# Shaping a minibinder against a Stappiaceae phage tail assembly protein

The helical site on this phage tail assembly protein from Stappiaceae posed a mixed chemical problem. Phenylalanine, leucine, methionine and several small residues formed a nonpolar surface, bordered by glutamate, lysine and arginine. A binder had to cover the greasy part while leaving the charges either paired or in water.

Target sequence: MAKPKSKDVKLEFPVEHDGREISVLTIRRMRAGDSLIAEGVESQAEAGFALLAELAGQPIEVIKALDLDDFAAASEAMASQMGKQSRALMKAMKQSDEAASPGGI

Starting minibinder, 88 residues: SKKEKVLKLLKKMKKILKRYKKKGFDEAEEVLEGVEEAEKKVKKMTDEEIKKYFENKDAKVVKAVKSFAGINPYMDVLLKKIKKIARS

Backbone model:
């Protein structure tokens, strides 16, 4: 069965950016080139924010301004646009947070 | 109470991860195990033990949730909320 081409997230609390009101995020599937977005980031969370902005075609400021409930919905929609290889790539990304000491896991 | 607030957030994480497991996200299984372990442990902890547990970057639940944040960054927001409550 073909996977969805994109996923729309209707914002409960629209965001204003550059004098325009944003009431829907349209989140596309992750592509190979999107992996480059994550290469310069320090954490998985930062990579997730940057990826969400890129897939939504919105400035990071719009993502950061989302109501928390809308952010939860957008995060879910982003995950739905990632195939197995995309998820493996995102999980394998380097984190700047220190790894646990051998005895601390 | 602190314990109840933390358990509520862990339950929210668990619900989300169970949905991903149903969708076939293999990486959600390990994270769900970490959250379930944390839930069981927190039920038996004092407030000070809860604080130390979530401050430990090496705790299984902390590492597991952080590893999933690139797929669903809301999970990191929930972890940060738990840590803030634990510190209070």
């Amino acid at each position: 069965m073909a996977k969805p081409k994109s996923k729309d997230v209707k914002l409960e609390f629209p965001v204003e950016h550059d004098g325009r009101e944003i009431s829907v995020l349209t989140i596309r599937r992750m592509r190979a080139g999107d992996s480059l977005i994550a290469e310069g980031v320090e954490s998985q969370a930062e990579a997730g924010f940057a990826l969400l902005a890129e897939l939504a075609g919105q400035p990071i400021e719009v993502i950061k301004a989302l109501d928390l409930d809308d952010f939860a919905a957008a995060s879910e929609a982003m995950a739905s646009q990632m195939g197995k290889q995309s998820r493996a790539l995102m999980k394998a990304m380097k984190q700047s947070d220190e790894a646990a000491s051998p005895g601390g896991i | 109470s602190k314990k109840e607030k933390v358990l509520k957030l862990l339950k929210k994480m668990k619900k989300i991860l169970k949905r991903y497991k149903k969708k076939g996200f293999d990486e959600a299984e390990e994270v769900l195990e970490g959250v379930e372990e944390a839930e069981k442990k927190v039920k038996k902890m004092t407030d000070e033990e809860i604080k130390k547990y979530f401050e430990n970057k090496d705790a299984k639940v902390v590492k597991a949730v952080k590893s999933f944040a690139g797929i669903n960054p809301y999970m990191d927001v929930l972890l940060k909320k738990i840590k803030k409550i634990a510190r209070s």

All structures and changes in binding were computed, not measured. A script chose the replacements, and each candidate was compared with the reference, meaning the best design up to that point.

In the starting model, binder helix 1 faced target E76, and helix 2 presented acidic side chains to target K84, R87 and K91. The end of binder helix 4 and the start of helix 5 lay across the nonpolar surface, which included target F49, L68, F71, M78 and M82.

## The charged rim and the residues beside it

The first candidate assessed was R19->Q/K23->Y/A69->M, and its predicted binding was far weaker than that of the reference. Binder R19 and K23 had formed salt bridges with target E76, while binder A69 had rested against target Q44 and A45. The candidate could not be placed reliably on the target, so lost charge pairing and crowding by methionine remained only possible causes.

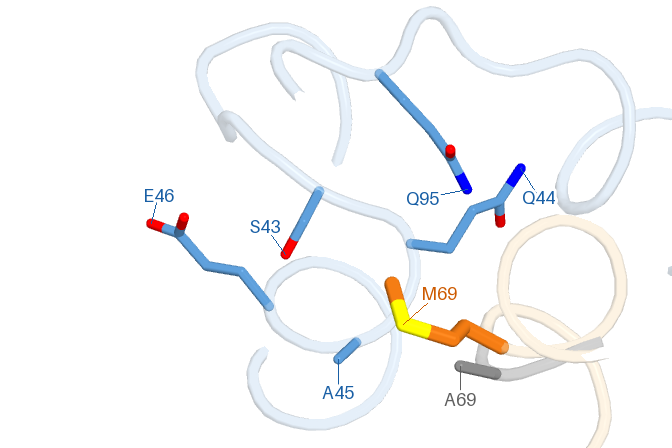
Binder A69->M, overlaid on the earlier pose near target Q44 and A45, with the old side chain gray, the new one orange and target residues blue. These views use one predicted model apiece and draw its polar contacts as dashes; the description keeps to bonds found in a majority of the models.

Next to the reference, E27->N/D58->I/Y74->V was predicted to bind much worse. Binder E27 had paired with target R87, and binder Y74 had covered target L68, F71 and A72; binder loop residue D58 had no lasting contact. Again no dependable model of the complex emerged. Removing a carboxylate and an aromatic ring could each have been costly.

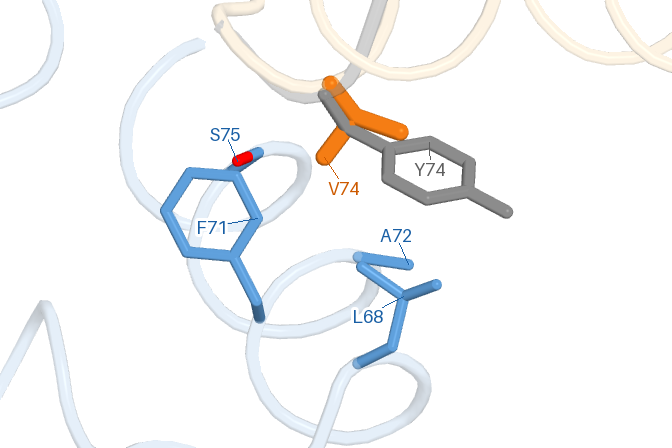
Binder Y74->V, overlaid on the earlier pose beside target L68, F71, A72 and S75.

In our computational screen, F25->I/D26->E/D58->N was predicted to strengthen binding. In the binder loop, I25 kept the packing that phenylalanine had made against target A79 and R87, and neighboring binder G24 gained a backbone hydrogen bond to R87. Binder E26 only grazed target K84, where aspartate had formed a salt bridge, and binder N58 stayed off the interface. The smaller residue at 25 may have let the loop settle, although its effect was not isolated. This candidate became the reference.

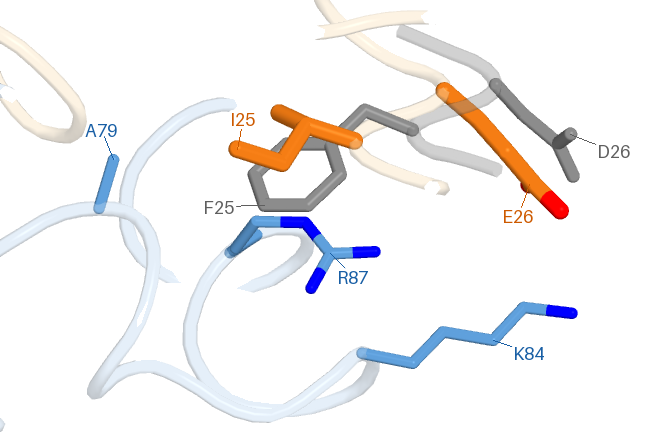
Binder F25->I/D26->E with target A79, K84 and R87.

## Helices 4 and 5 on the nonpolar surface

With E30->W/V77->M, the modelled complex seemed far more loosely bound. Tryptophan gave up the salt bridge from binder E30 to target K91 and hardly reached the lysine. On binder helix 5, M77 lay against target L68 and F71, whereas valine had met F49 and F71. Both the lost charge pair and the shifted packing were plausible causes.

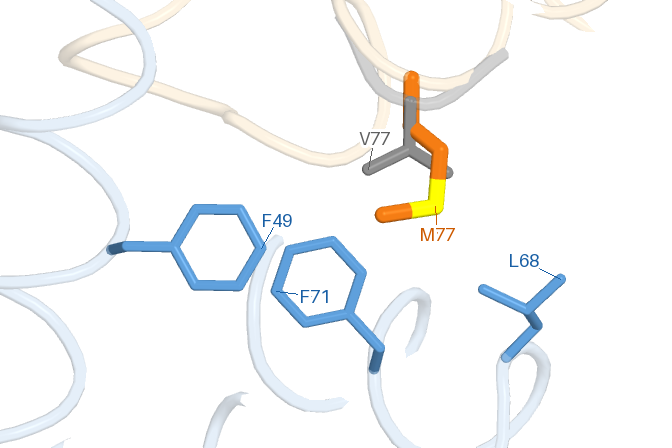
Binder V77->M with target F49, L68 and F71.

When the binder took on S67->L/G70->S, its engagement was predicted to be impaired. On helix 4, L67 traded a hydrogen bond to target K91 for packing against target K91 and Q95. Binder S70 kept the backbone hydrogen bond with target Q44 and added contacts with Q44 and M90, but binder P73 lost touch with target M78. The added atoms may have disturbed the fit of the neighboring helix.

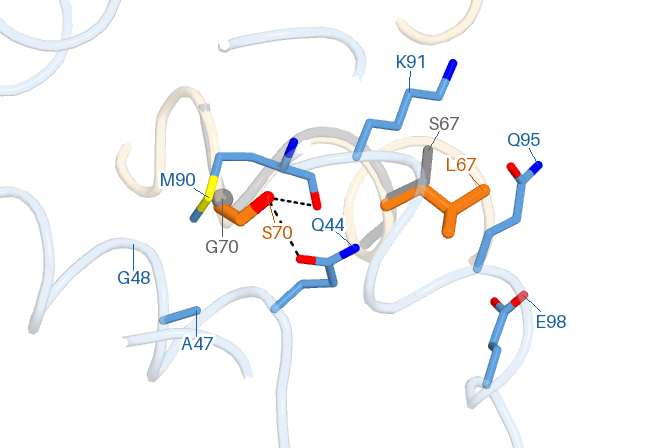
Binder S67->L/G70->S near target Q44, M90, K91 and Q95.

For I25->F/A59->S/Y74->I, computed binding was much weaker than that of the reference. Restoring binder F25 added packing against target S80, but the hydrogen bond from binder G24 to target R87 disappeared. Binder I74 still reached target L68, F71 and A72, while binder N72 let go of target S75; binder S59 remained away from the target. A branched aliphatic side chain may have been a poor substitute for the flat tyrosine ring, even with the same partners.

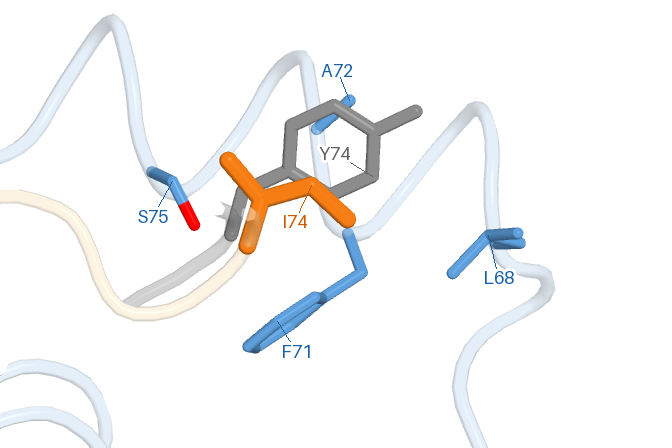
Binder Y74->I against target L68, F71, A72 and S75.

Compared with the reference, I16->V/K66->N/D76->W bound better in the prediction. Binder D76 on helix 5 had touched only target A45, whereas tryptophan extended to target F49 and P102. Binder position 16 made no steady contact, and position 66 merely brushed target Q44 before and after. Exchanging a carboxylate for a broad ring beside nonpolar residues was the likeliest explanation, though it was not tested alone. All three replacements were carried forward.

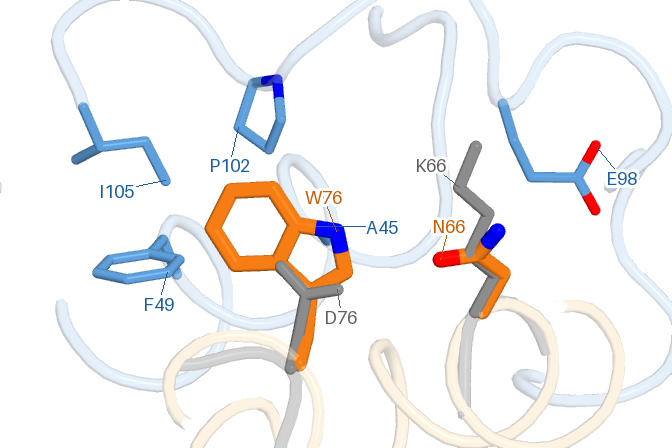
Binder K66->N/D76->W with target A45, F49, E98, P102 and I105.

In the screen, E26->Q/E30->A/P73->L was predicted to weaken binding sharply. Binder P73, at the start of helix 5, had nestled among target G48, F49, F71, S75 and M78. Leucine reached target A45 but left S75 and M78, and binder Y74 and V77 lost packing against target F71 and F49, respectively. This suggested that the compact proline helped seat the helix. However, binder A30 also gave up the salt bridge to target K91, while binder Q26 stayed marginal.

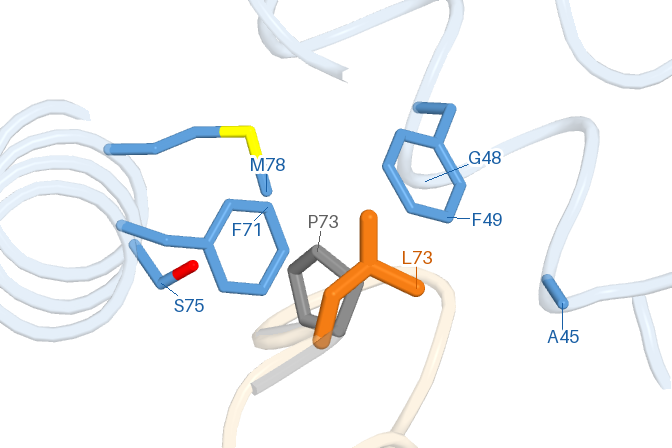
Binder P73->L among target A45, G48, F49, F71, S75 and M78.

With E26->Q/N66->Q/I71->S, the predicted complex appeared much more loosely bound. Binder I71, at the end of helix 4, had packed against target A79, M82 and R87; serine no longer reached A79. Binder Q26 gained a hydrogen bond to target K84, and binder Q66 remained peripheral. A small polar side chain probably covered the surface around target M82 poorly.

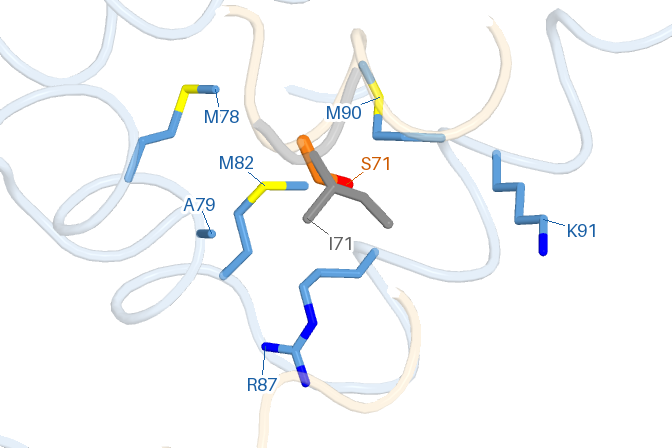
Binder I71->S near target M78, A79, M82 and R87.

Once the binder took on E27->D/G70->I/N72->M, its engagement was expected to be severely impaired. Binder I70 packed against target Q44, A47, M90 and K91, but lacked glycine's backbone hydrogen bonding to Q44. Binder M72 likewise lost asparagine's hydrogen bond to the backbone of target S75. Binder D27 paired with target R87 and K91, while binder E30 and S67 lost their bonds to that lysine. Extra nonpolar contact apparently did not repay the lost polar interactions.

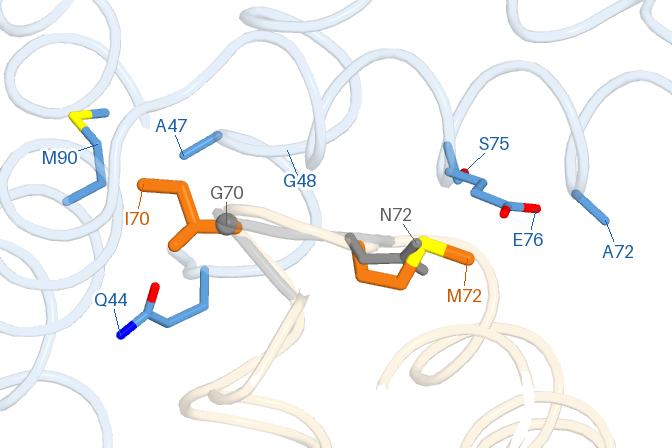
Binder G70->I/N72->M with target Q44, A47, S75 and M90.

## Around target E76, A79 and R87

The next candidate assessed was K23->Y/E26->F/E30->S, whose predicted binding was far weaker than that of the reference. Binder Y23 packed against target E76 and hydrogen-bonded to it, replacing lysine's salt bridge. Binder F26 scarcely met target R87, and binder S30 lost contact with target K91. Neutralizing these positions probably reduced the charge complementarity along the rim.

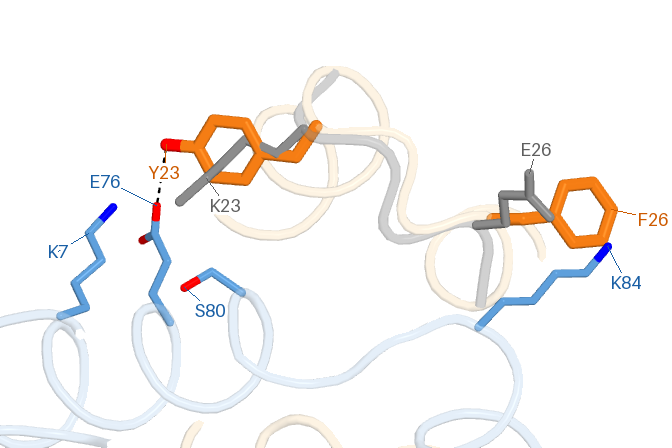
Binder K23->Y/E26->F with target K7, E76, S80 and K84.

Next to the reference, Y20->M/E55->S was computed to bind better. On binder helix 1, M20 lay against target E76 as tyrosine had, and position 55 on helix 3 stayed clear of the target. Binder R19 and I25 gained packing against target E76 and R87, respectively, and hydrogen bonding with target S75 passed from binder N72 to the backbone of binder Y74. These small shifts did not clearly explain the gain. Both replacements entered the reference.

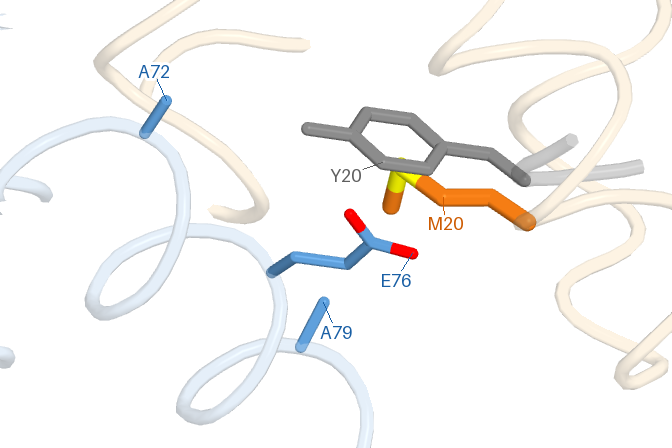
Binder Y20->M beside target A72, E76 and A79.

Our screen predicted that E27->D/I71->H would greatly weaken binding. Binder H71 retained only target M82 of isoleucine's partners, losing A79 and R87. Binder D27 kept the salt bridge to target R87 but no longer packed against target K91. As with serine, a more polar residue at binder position 71 seemed ill suited to the site, although the shorter acid may have contributed.

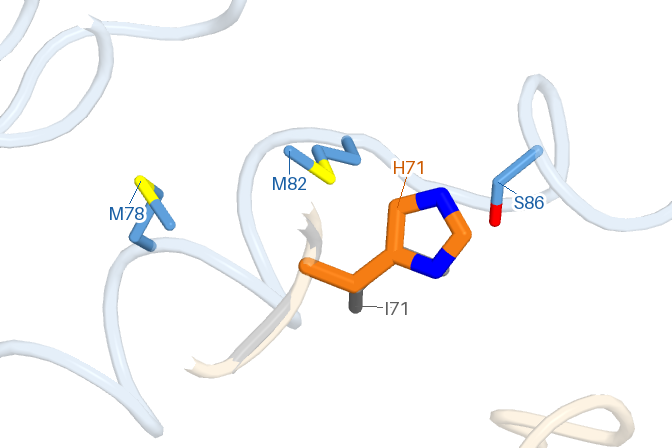
Binder I71->H near target M78, M82 and S86, with the old binder overlaid on the new pose.

With K23->R/I25->W, the modelled complex seemed more loosely bound. Binder R23 preserved the salt bridge to target E76. Binder W25 spread onto target E76 and S80 as well as A79 and R87, but binder M20 lost its contact with E76 and binder I71 its contact with A79. The bulky ring may have gained its contacts by displacing its neighbors.

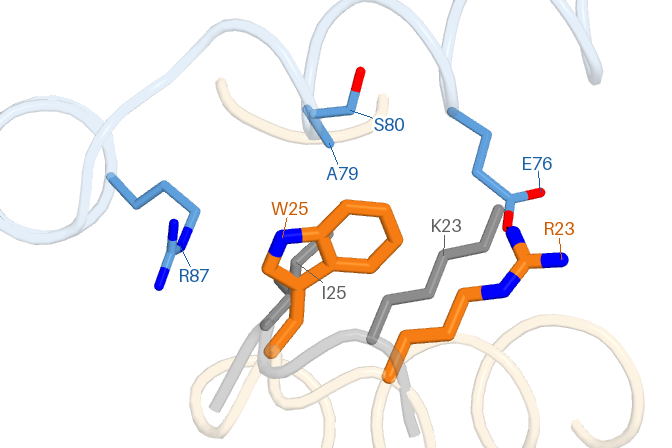
Binder K23->R/I25->W with target E76, A79, S80 and R87.

## The basic patch and the helix 5 face

When the binder took on R19->K/E26->F/E27->D, its predicted engagement was impaired. Binder K19 kept arginine's interactions with target E76. In the current reference, binder E26 formed a salt bridge with target K84, which phenylalanine could not supply. Binder D27 paired with target R87 and K91, but binder E30 lost its own pairing with K91. The basic patch therefore seemed less well matched overall.

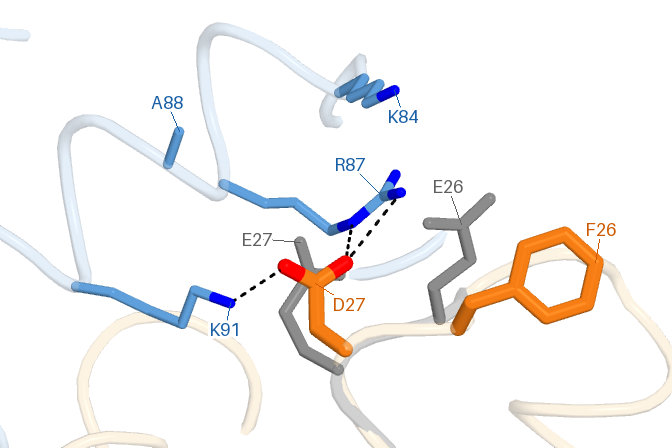
Binder E26->F/E27->D facing target K84, R87, A88 and K91.

For E27->D/I71->A/Y74->I, computed binding was far weaker than that of the reference. Binder E27 had engaged target R87 and K91, and binder I71 and Y74 had covered the surfaces around target M82 and F71. No trustworthy pose was obtained, so the new contacts were unknown. Shrinking both hydrophobic side chains together may have left too little to hold the binder in place.

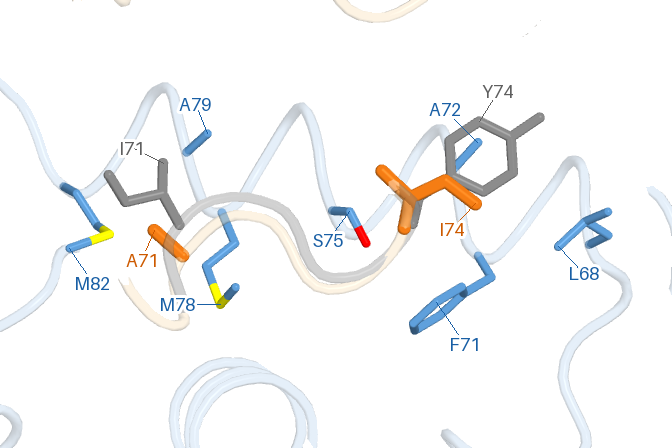
Binder I71->A/Y74->I, overlaid on the earlier pose near target L68, F71, A79 and M82.

Set beside the reference, E27->Q/V77->I was predicted to bind worse. Binder Q27 still lay against target R87 and K91, but its neutral amide could not form the salt bridge to R87. Binder I77 kept target F49 and F71 and added L68. Since the packing survived, the missing charge was the simpler explanation, though crowding at binder position 77 was not excluded.

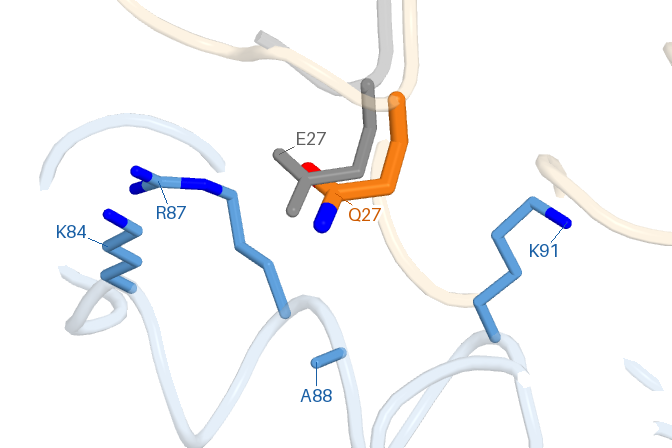
Binder E27->Q with target K84, R87, A88 and K91.

## The interface as a whole

The best design combined F25->I/D26->E/D58->N, I16->V/K66->N/D76->W and Y20->M/E55->S. It was predicted to bind far better than the starting minibinder, with a confidently modelled interface.

Final sequence: SKKEKVLKLLKKMKKVLKRMKKKGIEEAEEVLEGVEEAEKKVKKMTDEEIKKYFSNKNAKVVKAVNSFAGINPYMWVLLKKIKKIARS

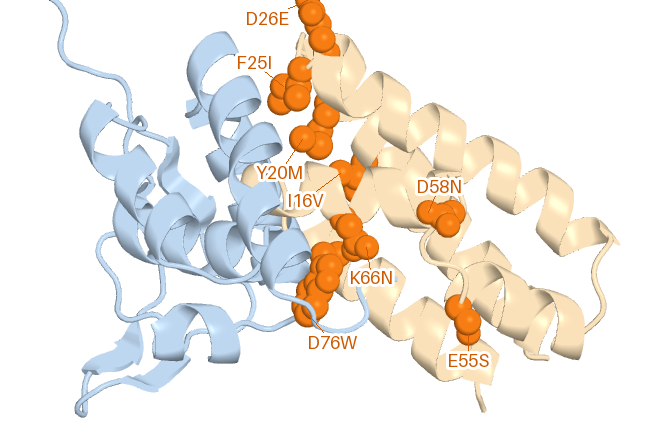
The whole final complex, with the target pale blue, the binder pale orange and side chains that differ from the start as orange spheres.

Because replacements always came in groups, the preferences at single positions were inferences. The predictions favored a hydrophobic center on the binder: aliphatic I71 against target A79 and M82, compact P73 between target F49 and M78, aromatic Y74 over target L68 and F71, broad W76 on target A45 and F49, and small V77 beside target F49 and F71. Next to these they favored glycine at binder position 70, its backbone bonded to target Q44, and asparagine at 72 against target S75.

At the rim, the predictions favored positive side chains at binder positions 19 and 23 for target E76, with methionine at 20 alongside. Glutamates at binder positions 26, 27 and 30 matched target K84, R87 and K91, and isoleucine fared better than an aromatic ring at binder position 25. They disfavored neutralizing the rim, enlarging binder G70, replacing P73, making I71 small or polar, and removing the ring of Y74. Added bulk was generally disfavored where it cost an existing salt bridge, a backbone hydrogen bond or a neighbor's packing.